The starting design was an antibody Fv modelled against a DUF7124 domain-containing protein from Halobacteria. All structures and effects on binding described here came from structure prediction, with no testing at the bench.

Target sequence: MTSETMTLAFELAALQRTREPQAVVVDARRWAQHVGLLSADPDAADVFSAEHLVRRDFQVRSTFLSLRRLSSRFQTERHVLVGDASEQPESLPQDGWEYLGLEDAATAAGWDLEDPETTSRTRWSRWSDRVSRTRK

Starting design: VH: EVQLVESGGGLVQPGGSLRLSCAASGFTFSSYFMNWVRQAPGKGLEWVGQIMEIFGTSTTHYAESVKGRFTISRDDSKNSLYLQMNSLKTEDTAVYYCAREKPGSPKGIDYWGQGTTVTVSS VL: DIVMTQTPLSLSVTPGQPASISCKSSQSLLLYGRYTFLNWVLQKPGQSPQRLIYEVSKRDSGVPDRFSGSGSGTDFTLKISRVEAEDVGVYYCMQHYDLYTFGQGTKLEIK

Predicted starting complex, target first:
Amino acid sequence: MTSETMTLAFELAALQRTREPQAVVVDARRWAQHVGLLSADPDAADVFSAEHLVRRDFQVRSTFLSLRRLSSRFQTERHVLVGDASEQPESLPQDGWEYLGLEDAATAAGWDLEDPETTSRTRWSRWSDRVSRTRK
Amino acid sequence: EVQLVESGGGLVQPGGSLRLSCAASGFTFSSYFMNWVRQAPGKGLEWVGQIMEIFGTSTTHYAESVKGRFTISRDDSKNSLYLQMNSLKTEDTAVYYCAREKPGSPKGIDYWGQGTTVTVSS
Amino acid sequence: DIVMTQTPLSLSVTPGQPASISCKSSQSLLLYGRYTFLNWVLQKPGQSPQRLIYEVSKRDSGVPDRFSGSGSGTDFTLKISRVEAEDVGVYYCMQHYDLYTFGQGTKLEIK
Repeated sequence: MTSETMTLAFELAALQRTREPQAVVVDARRWAQHVGLLSADPDAADVFSAEHLVRRDFQVRSTFLSLRRLSSRFQTERHVLVGDASEQPESLPQDGWEYLGLEDAATAAGWDLEDPETTSRTRWSRWSDRVSRTRK
Repeated sequence: EVQLVESGGGLVQPGGSLRLSCAASGFTFSSYFMNWVRQAPGKGLEWVGQIMEIFGTSTTHYAESVKGRFTISRDDSKNSLYLQMNSLKTEDTAVYYCAREKPGSPKGIDYWGQGTTVTVSS
Repeated sequence: DIVMTQTPLSLSVTPGQPASISCKSSQSLLLYGRYTFLNWVLQKPGQSPQRLIYEVSKRDSGVPDRFSGSGSGTDFTLKISRVEAEDVGVYYCMQHYDLYTFGQGTKLEIK
């Protein structure tokens, strides 16, 4: 039996919650034929990818039309979106797309996530960072 | 306690077929990628192939020396890994190990089974 | 395929003395300047292989600190600072950058 082919899209917000986004994408490429990003903000996705050295086969907007076009462009047997929310977005096409919440996907794939309590920076913490930079 | 126990080895003629099994216990089998590795008598280790099952799909890879002749499968409901070997050659004579690999990190194979012996000889 | 070459293929060491094993890969095992896909595996006499070192230098649980790994890119070394009788066996380097390949093995014996 041959392996089922997969196109894997990460919402930017989901990948941002992983401890090592580059490692996640490197791991996923071992078993997914195409790996890329989904973002409402392409500039944010570009900056993130440059900062974390994330290689993308595609980058598309978080719209019904963009996802439909993506599944036509990458004609793998499955198209899977990994998203930050536990439930799929309404923009996800029902035909040909499957959704996984990041926590379920990370559990299945063995990806390390940032702790929910440590991924939120307090207003005080962000203030301290700014003061440190200005005093240099 | 993690256990991987291979079985199904034996003596077979060149051109014959044999099916190996690996029974897993002591861990969540469905959470791991699985590998077959072999060791010919007096020789080093040689990777045979792997099966990566994730998000409900299966991806397999094979060493060039066995591609087209060997097929890896698994049954998570039985905590079992399988190696179907067809068109066997004398150079396939080896101890065959199943080995697990945790997904999501660059740590590779972390546990090896006991091994089962396959002898291909006329 | 990525070829892994070990030297020496055999070592005979007096107990308490250091040992060093070299491993070279035919191409870099470093991905994105960050991840190196090189492990060391030990097969003791009559036993199954067991992972010793992962990611070049990280000791697996229970591995004594007399074992250390080092290297970069294509050149890697396993050192045993003080060889003990229980260290006998065959040591393999192994890459998993692109599928899996093993070095030929280095047999460690006690004089």

Residues are numbered sequentially along each chain, with HC and LC marking the binder's heavy and light chains.

The Fv sat across the target helix bearing Gln22, Val26, Arg30 and Trp31. HC Phe33, Met52 and Ile54 gathered around target Trp31, while HC Phe55 reached into a hydrophobic pocket that included target Met6, Leu100 and Trp111. HC Glu101 formed a salt bridge with target Arg30, and LC Leu31, Tyr32 and Tyr35 covered the helix from Gln22 to Val26.

## Mutant 1

Changing HC phenylalanine 33 to glutamate, threonine 57 to tyrosine and serine 58 to lysine was predicted to be severely damaging. Phe33 had rested on target Arg30 and Trp31, while Thr57 and the Ser58 backbone had hydrogen-bonded to target Glu4. The mutant could not be placed reliably, and no single mutation could be blamed.

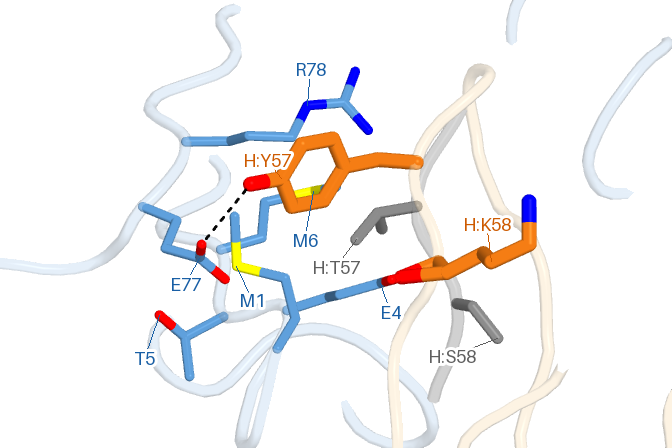
HC threonine 57 to tyrosine and serine 58 to lysine near target Glu4, Met6 and Arg78, with old side chains gray, new ones orange and target residues blue. These views use one predicted model apiece and draw its polar contacts as dashes; the discussion ignores those that don't recur across predictions.

## Mutant 2

HC methionine 52 to threonine, HC proline 103 to leucine and LC arginine 34 to lysine were together predicted to be highly damaging. Met52 had contacted target Arg30 and Trp31, Pro103 had met target Ala109, and Arg34 had grazed target Glu20 and Gln22. No dependable pose emerged. Threonine may have been too short to replace methionine, but its effect was not isolated.

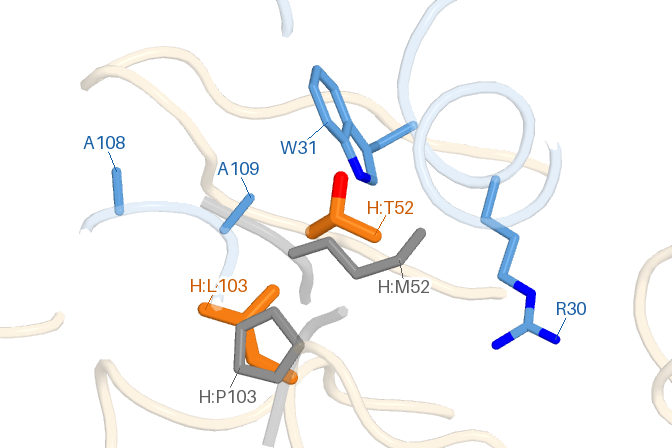
HC proline 103 to leucine and methionine 52 to threonine, with target Arg30, Trp31 and Ala109.

## Mutant 3

HC glycine 104 to histidine was predicted to be very damaging. The glycine backbone had hydrogen-bonded to target Asp27 and the backbone of target Ala109. Such a close approach probably left little room for a side chain, although there was no trustworthy mutant pose to confirm this.

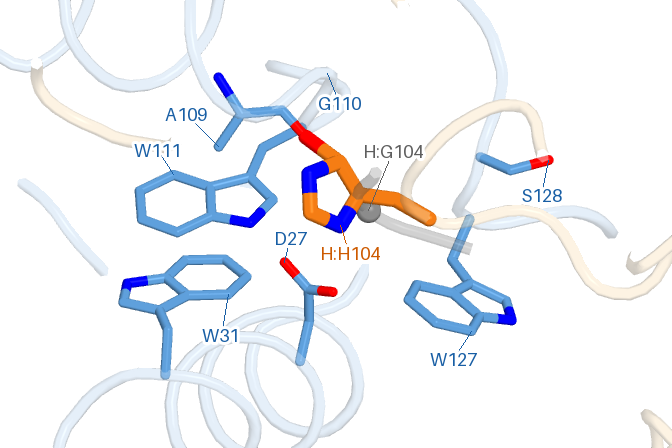
HC glycine 104 to histidine among target Asp27, Trp31 and Ala109.

## Mutant 4

HC proline 103 to lysine was predicted to be strongly advantageous, and this mutant became the current lead. Proline had lain against target Ala109, whereas lysine only brushed Ala108, Ala109 and Gly110, so the contacts did not explain the gain. Removing the proline ring may have relaxed the loop, a benefit that leucine's shape or the accompanying mutations could have masked in mutant 2.

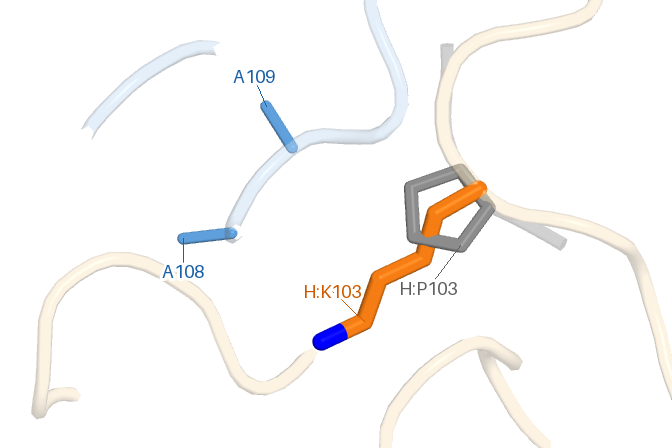
HC proline 103 to lysine beside target Ala108 and Ala109.

## Mutant 5

In the prediction, HC threonine 59 to serine was tolerated, leaving the current lead in place. Without the methyl group, packing against target Ser3 dwindled, and HC Met52 also lost touch with target Arg30. Neither contact appeared essential.

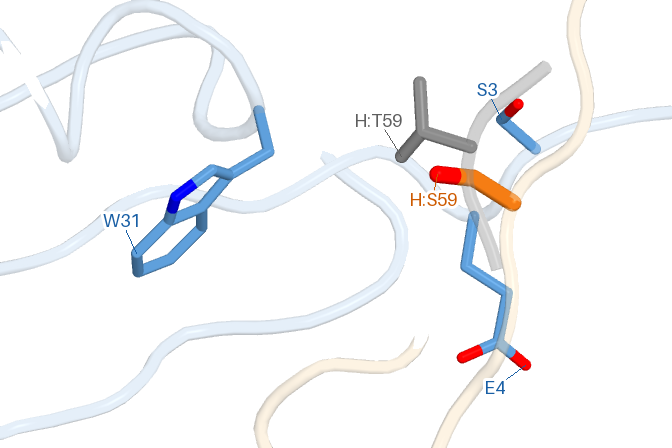
HC threonine 59 to serine near target Ser3, Glu4 and Trp31.

## Mutant 6

The combination of HC proline 106 to leucine, LC tyrosine 32 to tryptophan and LC tyrosine 35 to phenylalanine was predicted to be highly advantageous, and all three joined the current lead. Where Pro106 had made no lasting contact, leucine lay on target Ala23, Val26 and Asp27. Trp32 kept tyrosine's contacts with target Gln22 and Val26, added Val25, Arg29, Val54 and Arg55, and made a backbone hydrogen bond to Gln22.

Phe35 gave up a hydrogen bond to the target Ala23 backbone but gained Val26, while HC Phe33 and Met52 lost contact with target Arg30. Broader nonpolar coverage of the helix plausibly outweighed the losses, though the credit could not be divided.

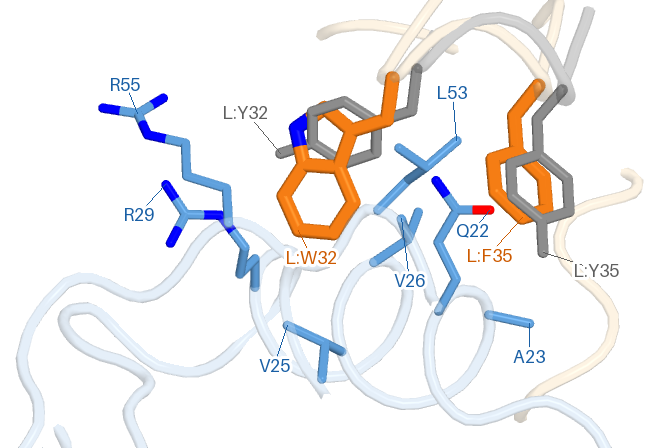
LC tyrosine 32 to tryptophan and tyrosine 35 to phenylalanine, with target Gln22, Ala23, Val26 and Arg55.

## Mutant 7

Mutating HC threonine 57 to proline was predicted to be severely damaging. Threonine's hydrogen bond to target Arg78 in the current lead disappeared, the binder shifted, and HC Phe33 came away from target Trp31. Proline, which made no stable contact, lacks a hydroxyl and may also have distorted the loop carrying HC Phe55.

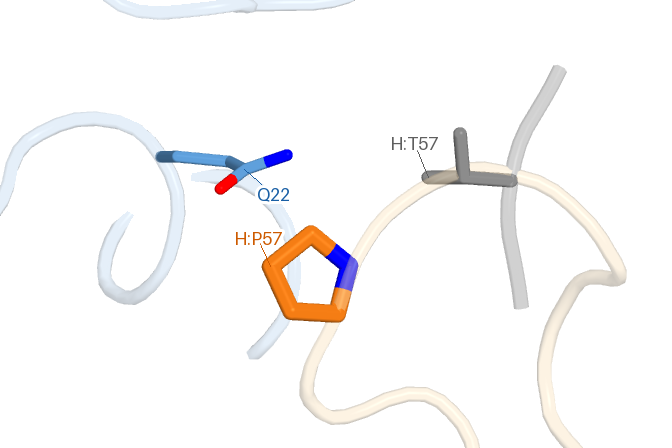
HC threonine 57 to proline, with the old binder overlaid on the new pose and target Gln22 drawn.

## Mutant 8

LC tryptophan 32 to glutamate was predicted to be advantageous and was carried into the current lead. The ring's broad packing and the backbone hydrogen bond to target Gln22 gave way to a salt bridge with target Arg55. Pairing with this loop arginine's charge apparently mattered more than covering surface.

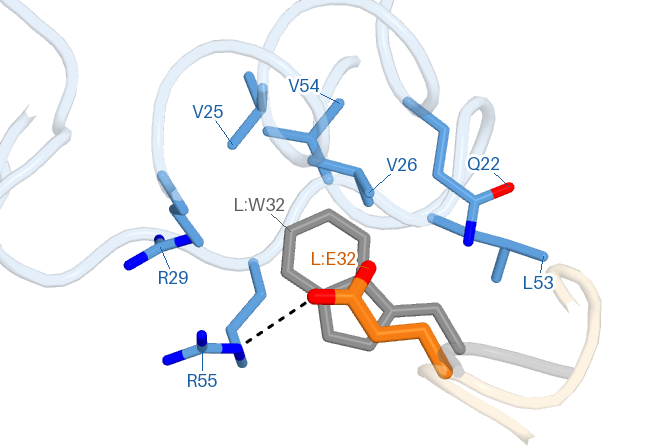
LC tryptophan 32 to glutamate near target Gln22, Val26, Arg29 and Arg55.

## Mutant 9

Replacement in the form of HC phenylalanine 55 to methionine was predicted to be tolerated and was not kept. Methionine retained target Trp31, Leu100, Ala105 and Trp111 and the backbone hydrogen bond to Arg78, but lost Met6, Ala108 and Ala109. A flexible hydrophobic chain seemed an adequate substitute for the ring.

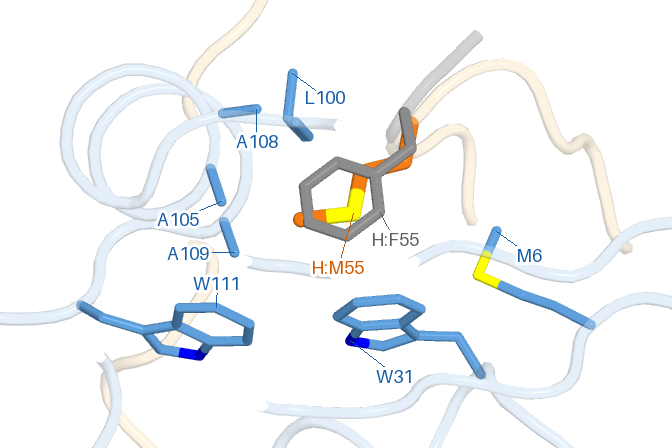
HC phenylalanine 55 to methionine among target Met6, Trp31, Leu100 and Trp111.

## Mutant 10

Reverting LC phenylalanine 35 to tyrosine was predicted to be neutral, so the current lead stood. The hydroxyl restored the hydrogen bond to the target Ala23 backbone, and the ring still covered Gln22, Ala23 and Val26. This suggested that mutant 6 owed its gain mainly to the other mutations.

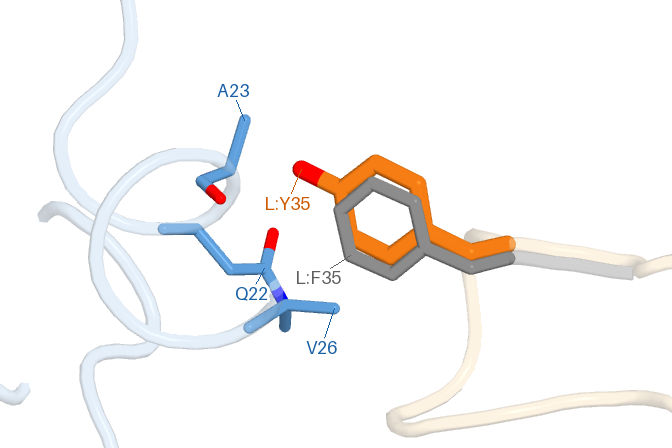
LC phenylalanine 35 to tyrosine beside target Gln22, Ala23 and Val26.

## Mutant 11

HC phenylalanine 55 to leucine was tolerated in the prediction, without displacing the current lead. Packing narrowed to target Trp31 and Leu100, and the backbone hydrogen bond to Arg78 survived. Shared by phenylalanine, methionine and leucine, these may be the pocket's key contacts.

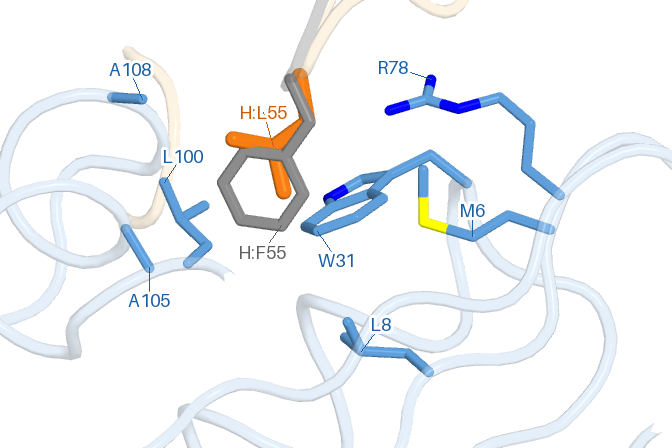
HC phenylalanine 55 to leucine with target Trp31, Arg78 and Leu100.

## Mutant 12

For LC phenylalanine 37 to methionine, the predicted effect was neutral, and the current lead was retained. A glancing contact with target Val26 vanished, while LC Glu32 settled against Val26 and LC Arg34 against target Gln22. The ring appeared to contribute little.

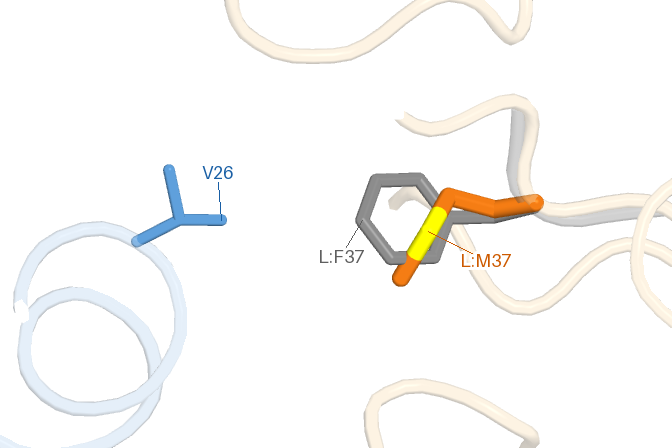
LC phenylalanine 37 to methionine near target Val26.

## Mutant 13

Together, HC phenylalanine 33 to asparagine, LC glutamate 32 to tyrosine and LC lysine 58 to asparagine were predicted to be damaging. Asn33 lost the ring's contact with target Trp31. Tyr32 traded the salt bridge with target Arg55 for a hydrogen bond and packing against Val26, Arg29 and Arg55. LC position 58 had no consistent target contact in either form.

Elsewhere, HC Glu101 lost its salt bridge to target Arg30, and HC Ile54 and Phe55 left target Ala109. New contacts, including HC Phe55 with target Val80 and LC Phe37 with target Arg30, apparently failed to compensate, but no single cause could be identified.

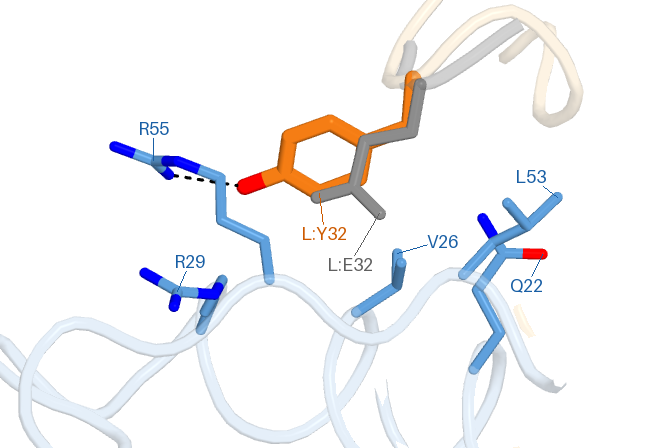
LC glutamate 32 to tyrosine with target Val26, Arg29 and Arg55.

## Mutant 14

LC leucine 99 to methionine was predicted to be tolerated and was not adopted. Neither side chain engaged the target steadily, which probably explained the lack of effect.

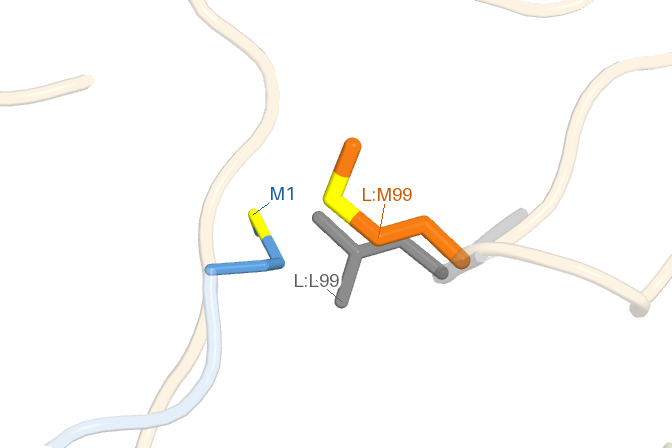
LC leucine 99 to methionine, shown with target Met1.

## Mutant 15

The prediction for LC aspartate 98 to isoleucine was neutral, and the current lead was unchanged. Neither the charged nor the nonpolar residue found a lasting partner on the target.

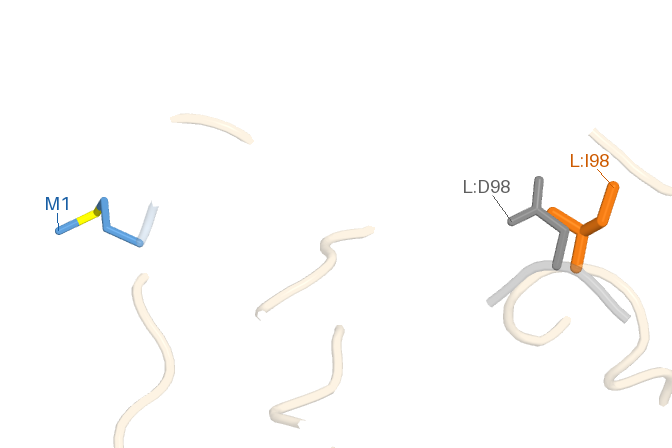
LC aspartate 98 to isoleucine, shown with target Met1.

## The resulting design

The best design overall was mutant 8, with a confidently modelled interface and predicted binding far better than the start. It carried HC Lys103 and Leu106 with LC Glu32 and Phe35.

Final design: VH: EVQLVESGGGLVQPGGSLRLSCAASGFTFSSYFMNWVRQAPGKGLEWVGQIMEIFGTSTTHYAESVKGRFTISRDDSKNSLYLQMNSLKTEDTAVYYCAREKKGSLKGIDYWGQGTTVTVSS VL: DIVMTQTPLSLSVTPGQPASISCKSSQSLLLEGRFTFLNWVLQKPGQSPQRLIYEVSKRDSGVPDRFSGSGSGTDFTLKISRVEAEDVGVYYCMQHYDLYTFGQGTKLEIK

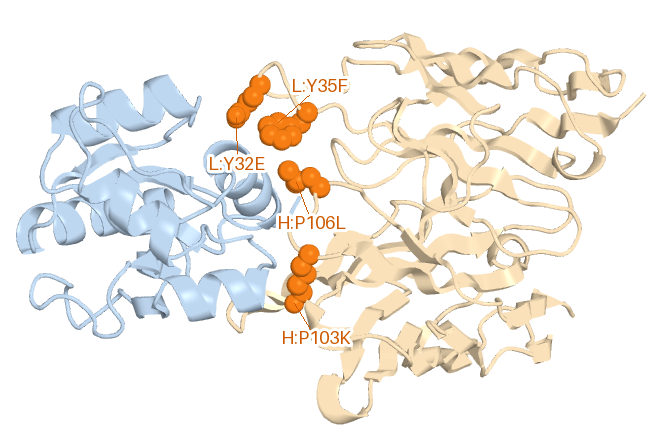
The whole final complex, with the target pale blue, the binder pale orange and side chains that differ from the start as orange spheres.

The predictions favored hydrophobic coverage of target Trp31 by HC Phe33, Met52, Ile54 and position 55, where phenylalanine, methionine or leucine served. Along the same helix, the best design placed leucine at HC 106 and an aromatic ring at LC 35. Complementary charges completed the interface: HC Glu101 with target Arg30, LC Glu32 with target Arg55, and LC Arg34 with target Glu20. Lysine was preferred to proline at HC 103 despite little direct contact.

The predictions also favored keeping glycine at HC 104 and avoiding proline at HC 57. Polar replacements for HC Phe33 looked risky, although they appeared only alongside other mutations.